The target is a peptide chain release factor domain-containing protein from Bacillales.

Target sequence: MKTMLDRLKSIEERYEKLNEYLSDPEVVNDPTKLREYSKEQSDIQETVEVYRQYRAAYDQLNDAKAMLEEKLDAEMRDMVKEEISELTEETERLEDELKILLIPKDPNDNKNVIVEVRGAAGGEEAALFCRKPLPHVQSLC

Starting nanobody, numbered sequentially along the chain: QVQLQESGGGLVQPGGSLRLSCAASGTLADLHYLGWYRQAPGKERELVASITSRGRTLYAESVEGRFTISRDNVKNTLYLQMNSLKPEDTAMYYCRDYRTKSWGQGTQVTVSS

Predicted starting complex, target first:
Amino acid sequence: MKTMLDRLKSIEERYEKLNEYLSDPEVVNDPTKLREYSKEQSDIQETVEVYRQYRAAYDQLNDAKAMLEEKLDAEMRDMVKEEISELTEETERLEDELKILLIPKDPNDNKNVIVEVRGAAGGEEAALFCRKPLPHVQSLC
Amino acid sequence: QVQLQESGGGLVQPGGSLRLSCAASGTLADLHYLGWYRQAPGKERELVASITSRGRTLYAESVEGRFTISRDNVKNTLYLQMNSLKPEDTAMYYCRDYRTKSWGQGTQVTVSS
Repeated sequence: MKTMLDRLKSIEERYEKLNEYLSDPEVVNDPTKLREYSKEQSDIQETVEVYRQYRAAYDQLNDAKAMLEEKLDAEMRDMVKEEISELTEETERLEDELKILLIPKDPNDNKNVIVEVRGAAGGEEAALFCRKPLPHVQSLC
Repeated sequence: QVQLQESGGGLVQPGGSLRLSCAASGTLADLHYLGWYRQAPGKERELVASITSRGRTLYAESVEGRFTISRDNVKNTLYLQMNSLKPEDTAMYYCRDYRTKSWGQGTQVTVSS
């Protein structure tokens, strides 16, 4: 988990750097750079979005657990316990999703799908999310 | 450390309304569990309302239906809308951040003809 979090922090930092590049007139006016940075941003966008949800949910979960160390009336304690249950499920789901999103795309995975992908029968989740355009990038193109 | 500052108290007639605000400052931007408490002279501080990060609310029975707790996550500000005020609502009102166990300095609400 710690190594995964370090990777995710690096990916988010890269995503923010790409946002800066895509606002730079020198990049916007260079079709090759614009296309290159836009593709990289699109490739990591879902990972960053899920990471941000995970971080927010994880912080909320820690705060909810800390609340149970307080002297709470029964109704407040029940409300906090319900939120802990929901946040535990949410953080576990998001963690599992992040593990999948961080799996490197192995060129050998294309052995079961022709390299050109025109005849591919694979509906792999990684292939699906790698082609999503970013709304703000679309306005730049 | 979180610093909490209440405002919006005052003198109001029975049946009137007030809106209290609690502004948070300091290094903690995310206040996930917040509440309003009140203390009348000679009494212990009691819960009025609380709100969670996911928006669940809890009200003391004596204020349910008359008071509404809400928050603005962008401004880190907690609110208490108090309607149909009664003399029994007269108290010093405090906001609380449960995570840091912080209290504000309080704002006085006085309901009197």

All structures and binding outcomes here are computed predictions, not lab measurements.

## Mutant 1: R54→K and R99→Y

The starting nanobody is our first template. Its R54, in CDR2, forms salt bridges with target E86 and E90, while R99, in CDR3, pairs with target D63. With R54→K and R99→Y, is predicted binding stronger or weaker?

Result: Weaker. No reliable pose emerges. Tyrosine gives up a charge and lysine has less reach than arginine, so either could contribute.

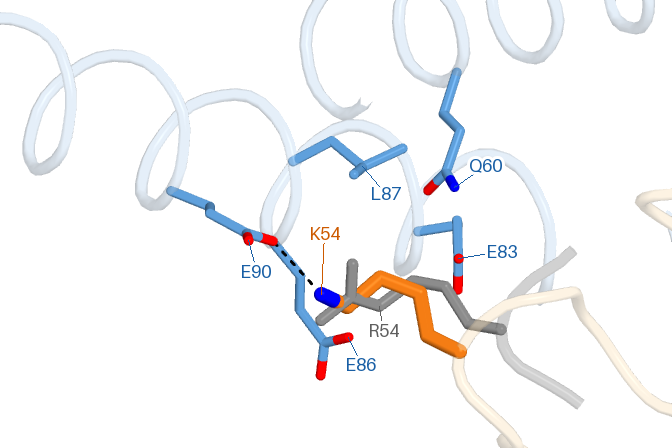
R54→K near target E83, E86 and E90, with the old side chain gray, the new one orange and target residues blue. Throughout, dashed lines are the polar contacts of just the one model drawn; a bond that most other predictions lack is treated as absent in the text.

## Mutant 2: T52→K and L58→S

In CDR2, T52 hydrogen-bonds to target E83 and L58 rests against target E75 and M76. Would skipping T52→K with L58→S mean missing a better predicted binder?

Result: No, binding declines. The placement becomes uncertain. Lysine may crowd a snug site, and serine offers less nonpolar surface.

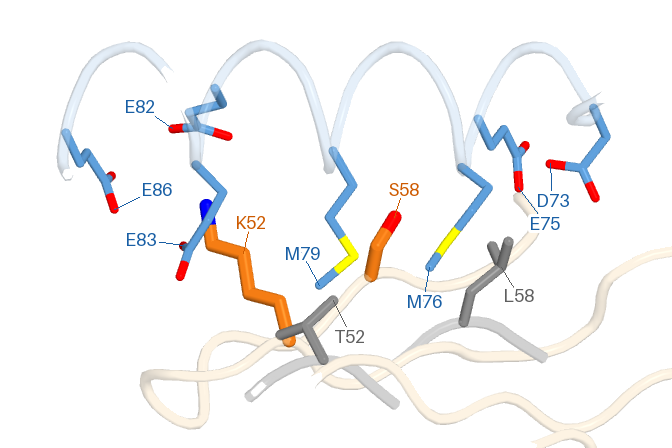
T52→K and L58→S near target E75, M76, M79 and E83.

## Mutant 3: R99→P and K101→R

CDR3's R99 and K101 pair with target D63 and E70, respectively. Do R99→P and K101→R make a tighter or looser predicted binder?

Result: Tighter, and this becomes the template. R101 keeps the E70 salt bridge, while P99 touches D63 without one. Proline may help by stiffening the loop, though the changes aren't separated here.

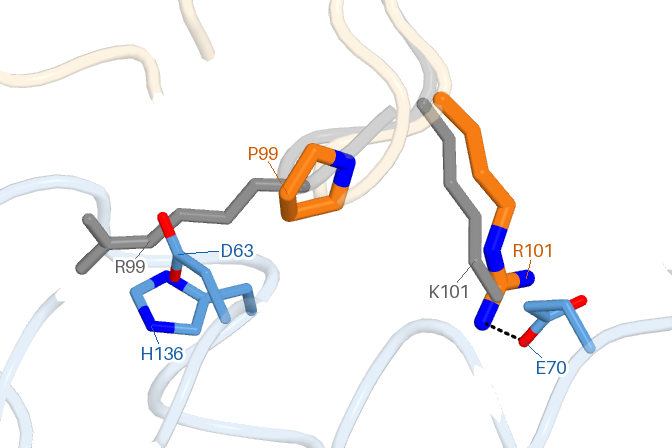
R99→P and K101→R near target D63 and E70, with the old binder overlaid on the new pose.

## Mutant 4: R56→M and T100→D

CDR2's R56 bridges to target E82, E83 and E86, whereas CDR3's T100 has no consistent partner. Are R56→M and T100→D expected to worsen binding?

Result: Yes, greatly. No dependable pose remains. Both changes make the binder more negative, which probably suits this acidic surface poorly.

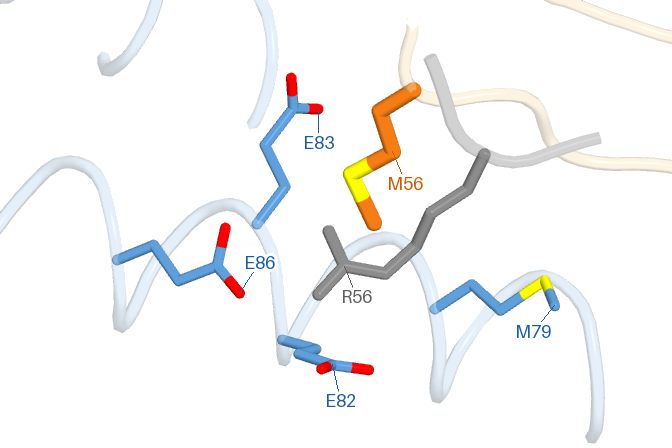
R56→M near target M79, E82, E83 and E86.

## Mutant 5: D30→L and T52→R

CDR1's D30 only grazes target D63, while T52 hydrogen-bonds to target E83. Are D30→L and T52→R predicted to improve on the template?

Result: No, a large step backward. The pose is unresolved. Both mutants with a long, positive residue at 52 lose ground, hinting at limited room, but each carries a second change.

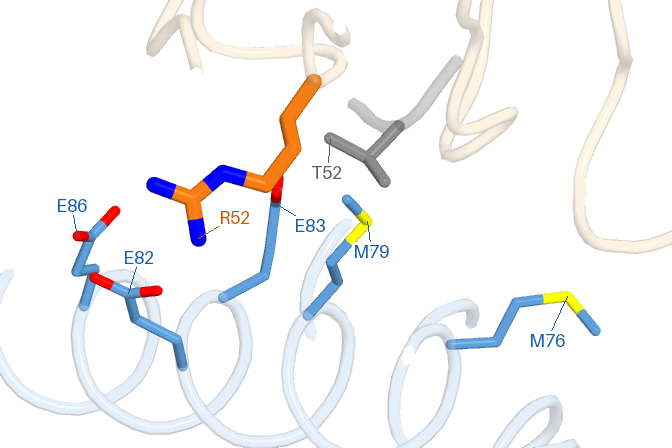
T52→R near target M79, E82, E83 and E86.

## Mutant 6: H32→P and R54→L

CDR1's H32 lies against target D59, Q60 and D63, hydrogen-bonding to the last. R54 pairs with target E86 and E90. Do H32→P and R54→L improve modelled binding?

Result: No, a regression. P32 touches only D63, and L54 still meets target E83 and L87 but forms no salt bridges. Lost polar contacts at either site could be responsible.

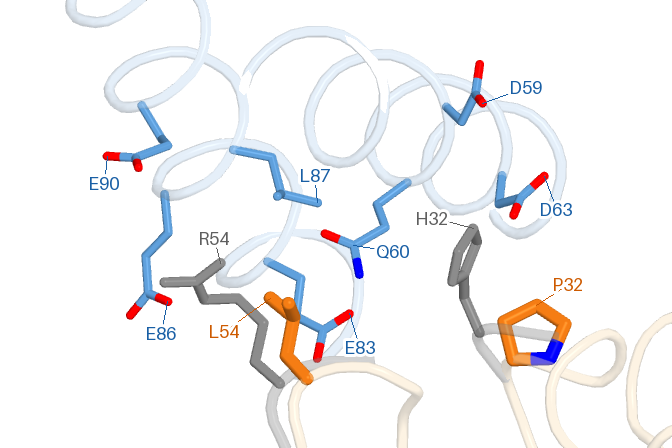
H32→P and R54→L near target Q60, D63, E86 and E90.

## Mutant 7: Y33→V and P99→L

CDR1's Y33 covers target D63, A64 and M67 and hydrogen-bonds to target E83. P99 also touches D63. With Y33→V and P99→L, is predicted binding stronger or weaker?

Result: Much weaker. The binder finds no convincing placement. Valine lacks tyrosine's reach and hydroxyl, and leucine may loosen CDR3.

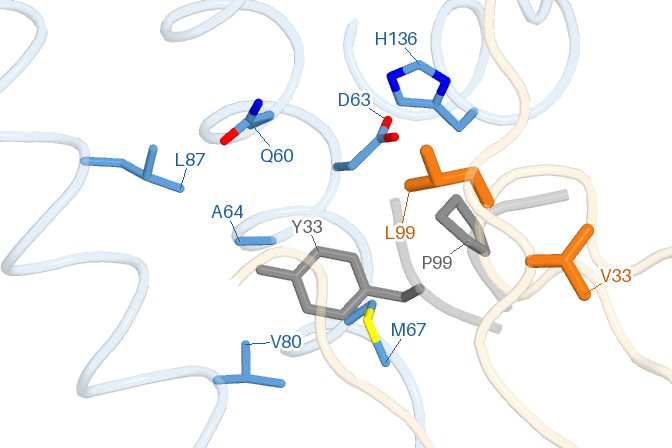
Y33→V and P99→L near target D63, A64 and M67, with the mutant overlaid on the template's pose.

## Mutant 8: D30→N and R54→S

D30 sits at the fringe of target D63, and R54 reaches target E86 and E90. Would skipping D30→N with R54→S cost us a better predicted binder?

Result: No, binding declines. N30 stays marginal. S54 hydrogen-bonds to target E83 but loses both salt bridges, the likelier cause.

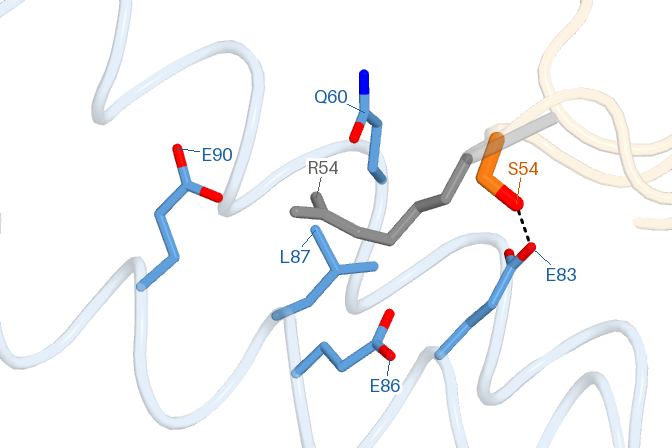
R54→S near target E83, E86, L87 and E90.

## Mutant 9: R101→K

R101 forms a salt bridge with target E70. Does R101→K give a tighter or looser predicted binder?

Result: Neither; it is about level, and the template keeps R101. Lysine makes the same bridge, which points to R99→P as the source of mutant 3's gain.

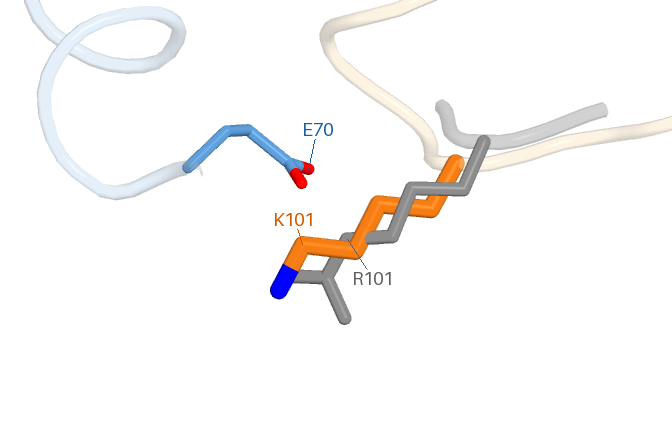
R101→K beside target E70.

## Mutant 10: H32→Y and T100→R

H32 contacts target D59, Q60 and D63, while T100 has no regular partner. Are H32→Y and T100→R expected to worsen binding?

Result: No, it improves, and both join the template. Y32 keeps those neighbors, though not the hydrogen bond to D63. R100 forms a salt bridge with D63, and binder R96 gains one with target E70. The extra charge pairing plausibly helps, but neither change is isolated.

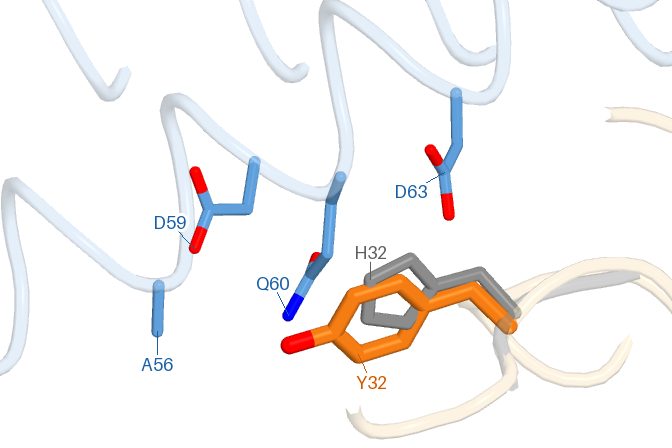
H32→Y near target A56, D59, Q60 and D63.

## Mutant 11: Y32→F and T57→V

Y32 lies along target D59, Q60 and D63, and CDR2's T57 just brushes target M79. Are Y32→F and T57→V predicted to beat the template?

Result: No, a step backward. The pose shifts, with F32 reaching target A64, M67, V80, E83 and L87, and V57 making no lasting contact. Binder Y33 loses its hydrogen bond to E83, which may offset the added packing.

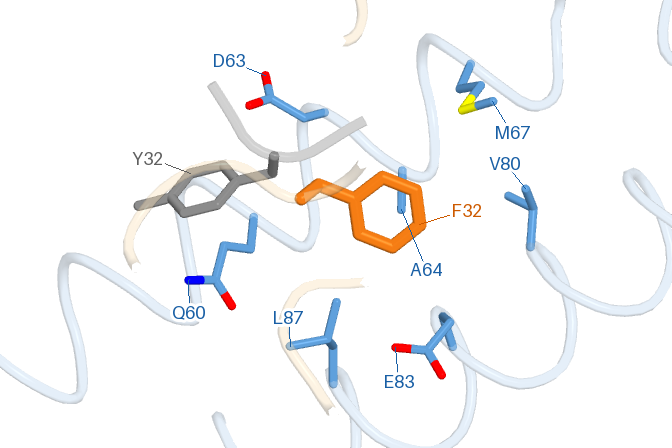
Y32→F near target A64, M67, V80, E83 and L87.

## Mutant 12: L58→G

L58 rests on target E75 and M76. Does L58→G improve modelled binding?

Result: No, a regression. Glycine hardly reaches target M76 and M79, suggesting that these methionines favor a nonpolar side chain covering them.

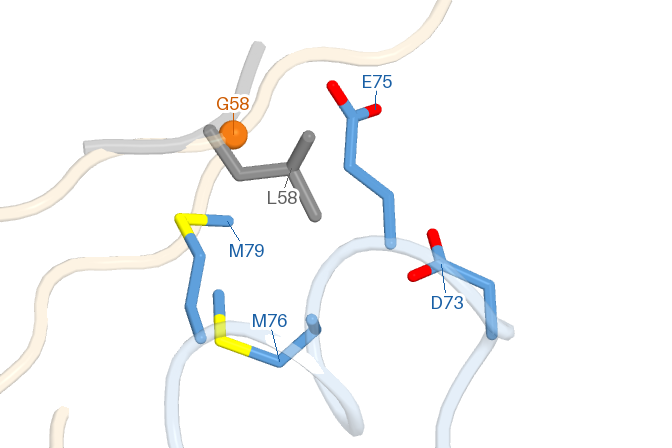
L58→G near target E75, M76 and M79.

## Mutant 13: S53→I

CDR2's S53 touches target Q60, and its backbone hydrogen-bonds to target E83. With S53→I, is predicted binding stronger or weaker?

Result: Much weaker. I53 still meets Q60, but binder positions 33, 53 and 54 lose hydrogen bonds to E83, and R100 loses its bridge to target D63. The branched side chain probably disrupts a close fit.

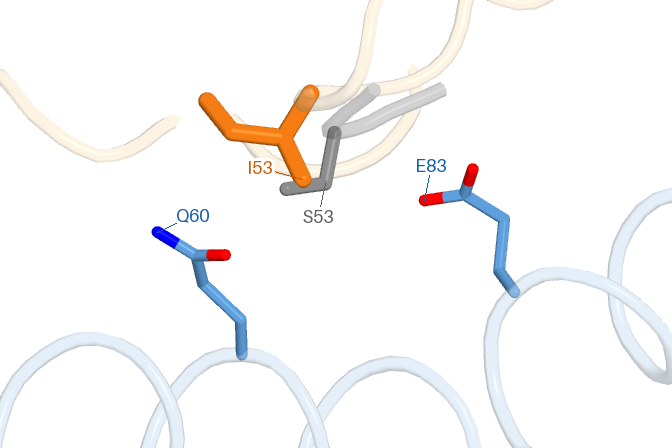
S53→I near target Q60 and E83.

## Mutant 14: Y32→E

Y32 sits against target D59, Q60 and D63. Would skipping Y32→E mean missing a better predicted binder?

Result: No, binding falls sharply. No trustworthy pose is found. Glutamate removes the ring and is probably repelled by the two aspartates.

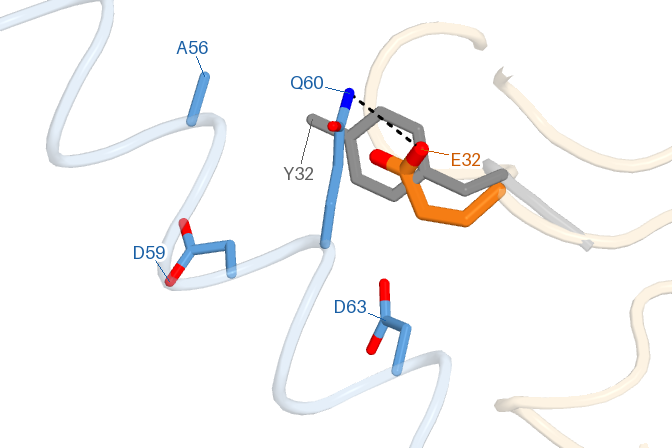
Y32→E near target D59, Q60 and D63.

## Mutant 15: Y32→F and P99→Q

Y32 and P99 both touch target D63, with Y32 also meeting target D59 and Q60. Do Y32→F and P99→Q make a tighter or looser predicted binder?

Result: Far looser. F32 retains only D63, Q99 moves to target M67, and binder S53 loses its contacts. A more flexible CDR3 may contribute.

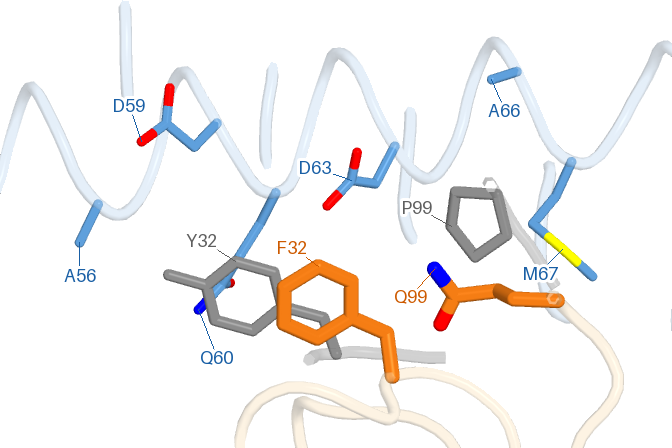
Y32→F and P99→Q near target Q60, D63 and M67.

## Mutant 16: Y33→L and Y98→L

Y33 spans target D63, A64, M67 and E83, while CDR3's Y98 lies on target M67 and M76. Are Y33→L and Y98→L expected to worsen binding?

Result: Yes, greatly. The pose shifts, leaving L33 with only M67 and L98 with only M76. Hydrogen bonds to E83 disappear, and the smaller side chains probably fill the site less well.

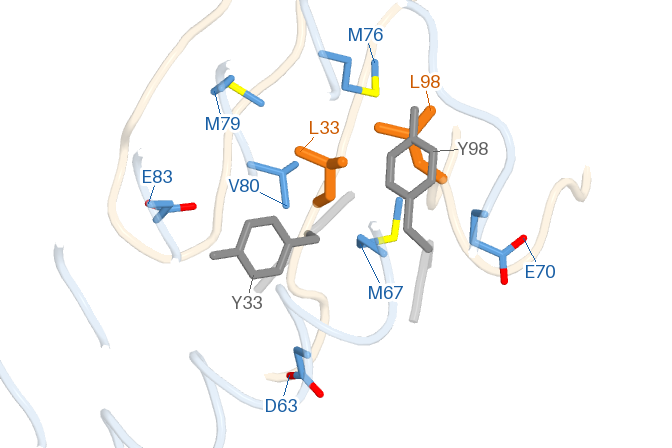
Y33→L and Y98→L near target M67, M76 and E83.

## Mutant 17: Y32→F

Y32 contacts target D59, Q60 and D63. Is Y32→F alone predicted to improve on the template?

Result: No, a step backward. As in mutant 11, F32 moves toward target M67, V80 and L87, and binder Y33 loses its hydrogen bond to target E83. Y32's hydroxyl evidently matters, though the contacts don't show why. Mutant 15's larger drop suggests that P99→Q carries its own cost.

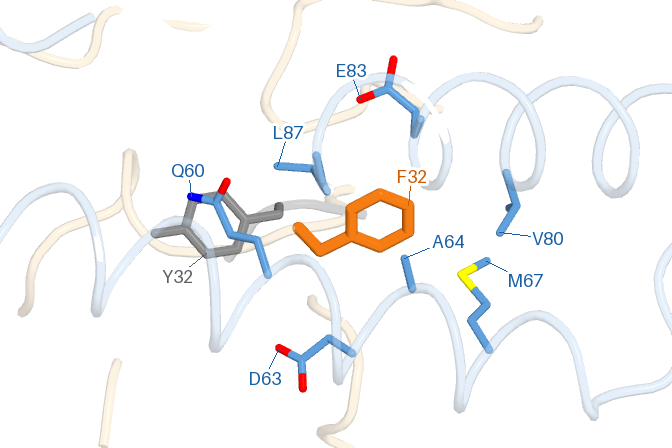
Y32→F near target M67, V80, E83 and L87.

## Mutant 18: Y98→R

Y98 lies against target M67 and M76. Does Y98→R improve modelled binding?

Result: Yes, an improvement, and it is kept. R98 trades that packing for a salt bridge with target E70, and the pose shifts. Binder Y32 now reaches target M67 and L87 and hydrogen-bonds to target E83, while Y33 covers target M67, M76 and M79. The gain likely reflects both the charge pair and this rearrangement.

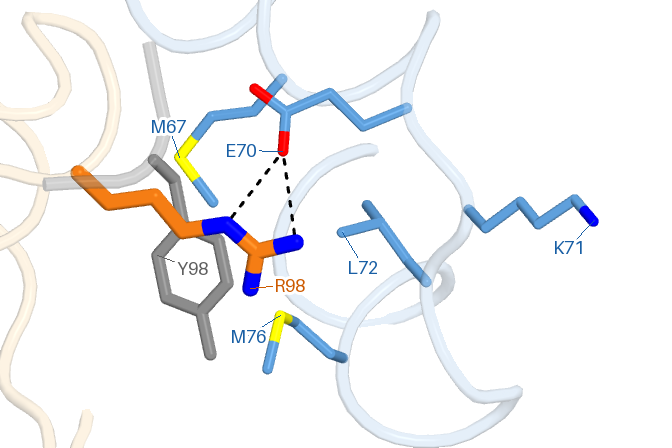
Y98→R near target M67, E70 and M76.

## What this target wants

The best design is mutant 18, carrying H32→Y, Y98→R, R99→P, T100→R and K101→R. It is predicted to bind far better than the start, with moderate confidence in its interface.

Final sequence: QVQLQESGGGLVQPGGSLRLSCAASGTLADLYYLGWYRQAPGKERELVASITSRGRTLYAESVEGRFTISRDNVKNTLYLQMNSLKPEDTAMYYCRDRPRRSWGQGTQVTVSS

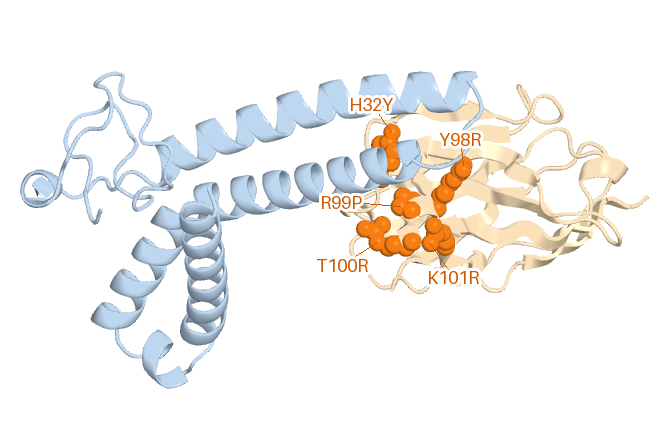
The final complex, with the target pale blue, the binder pale orange and side chains that differ from the start as orange spheres.

The predictions favor well-placed positive charges around a nonpolar center. Binder R54 and R56 meet the target's E82, E83 and E86 cluster, R98 pairs with target E70, and R100 with target D63. In the middle, binder Y32, Y33 and L58 cover target A64, M67, M76, M79 and L87 between them. They also favor small polar residues at binder positions 52 and 53, near target E83 and Q60, and proline at 99.

The changes to avoid, by these predictions, are glutamate or phenylalanine at binder position 32, bulk at 53 and loss of the side chain at 58. Paired changes also argue, less directly, against long residues at 52, smaller ones at 33, and replacing R54, R56 or P99.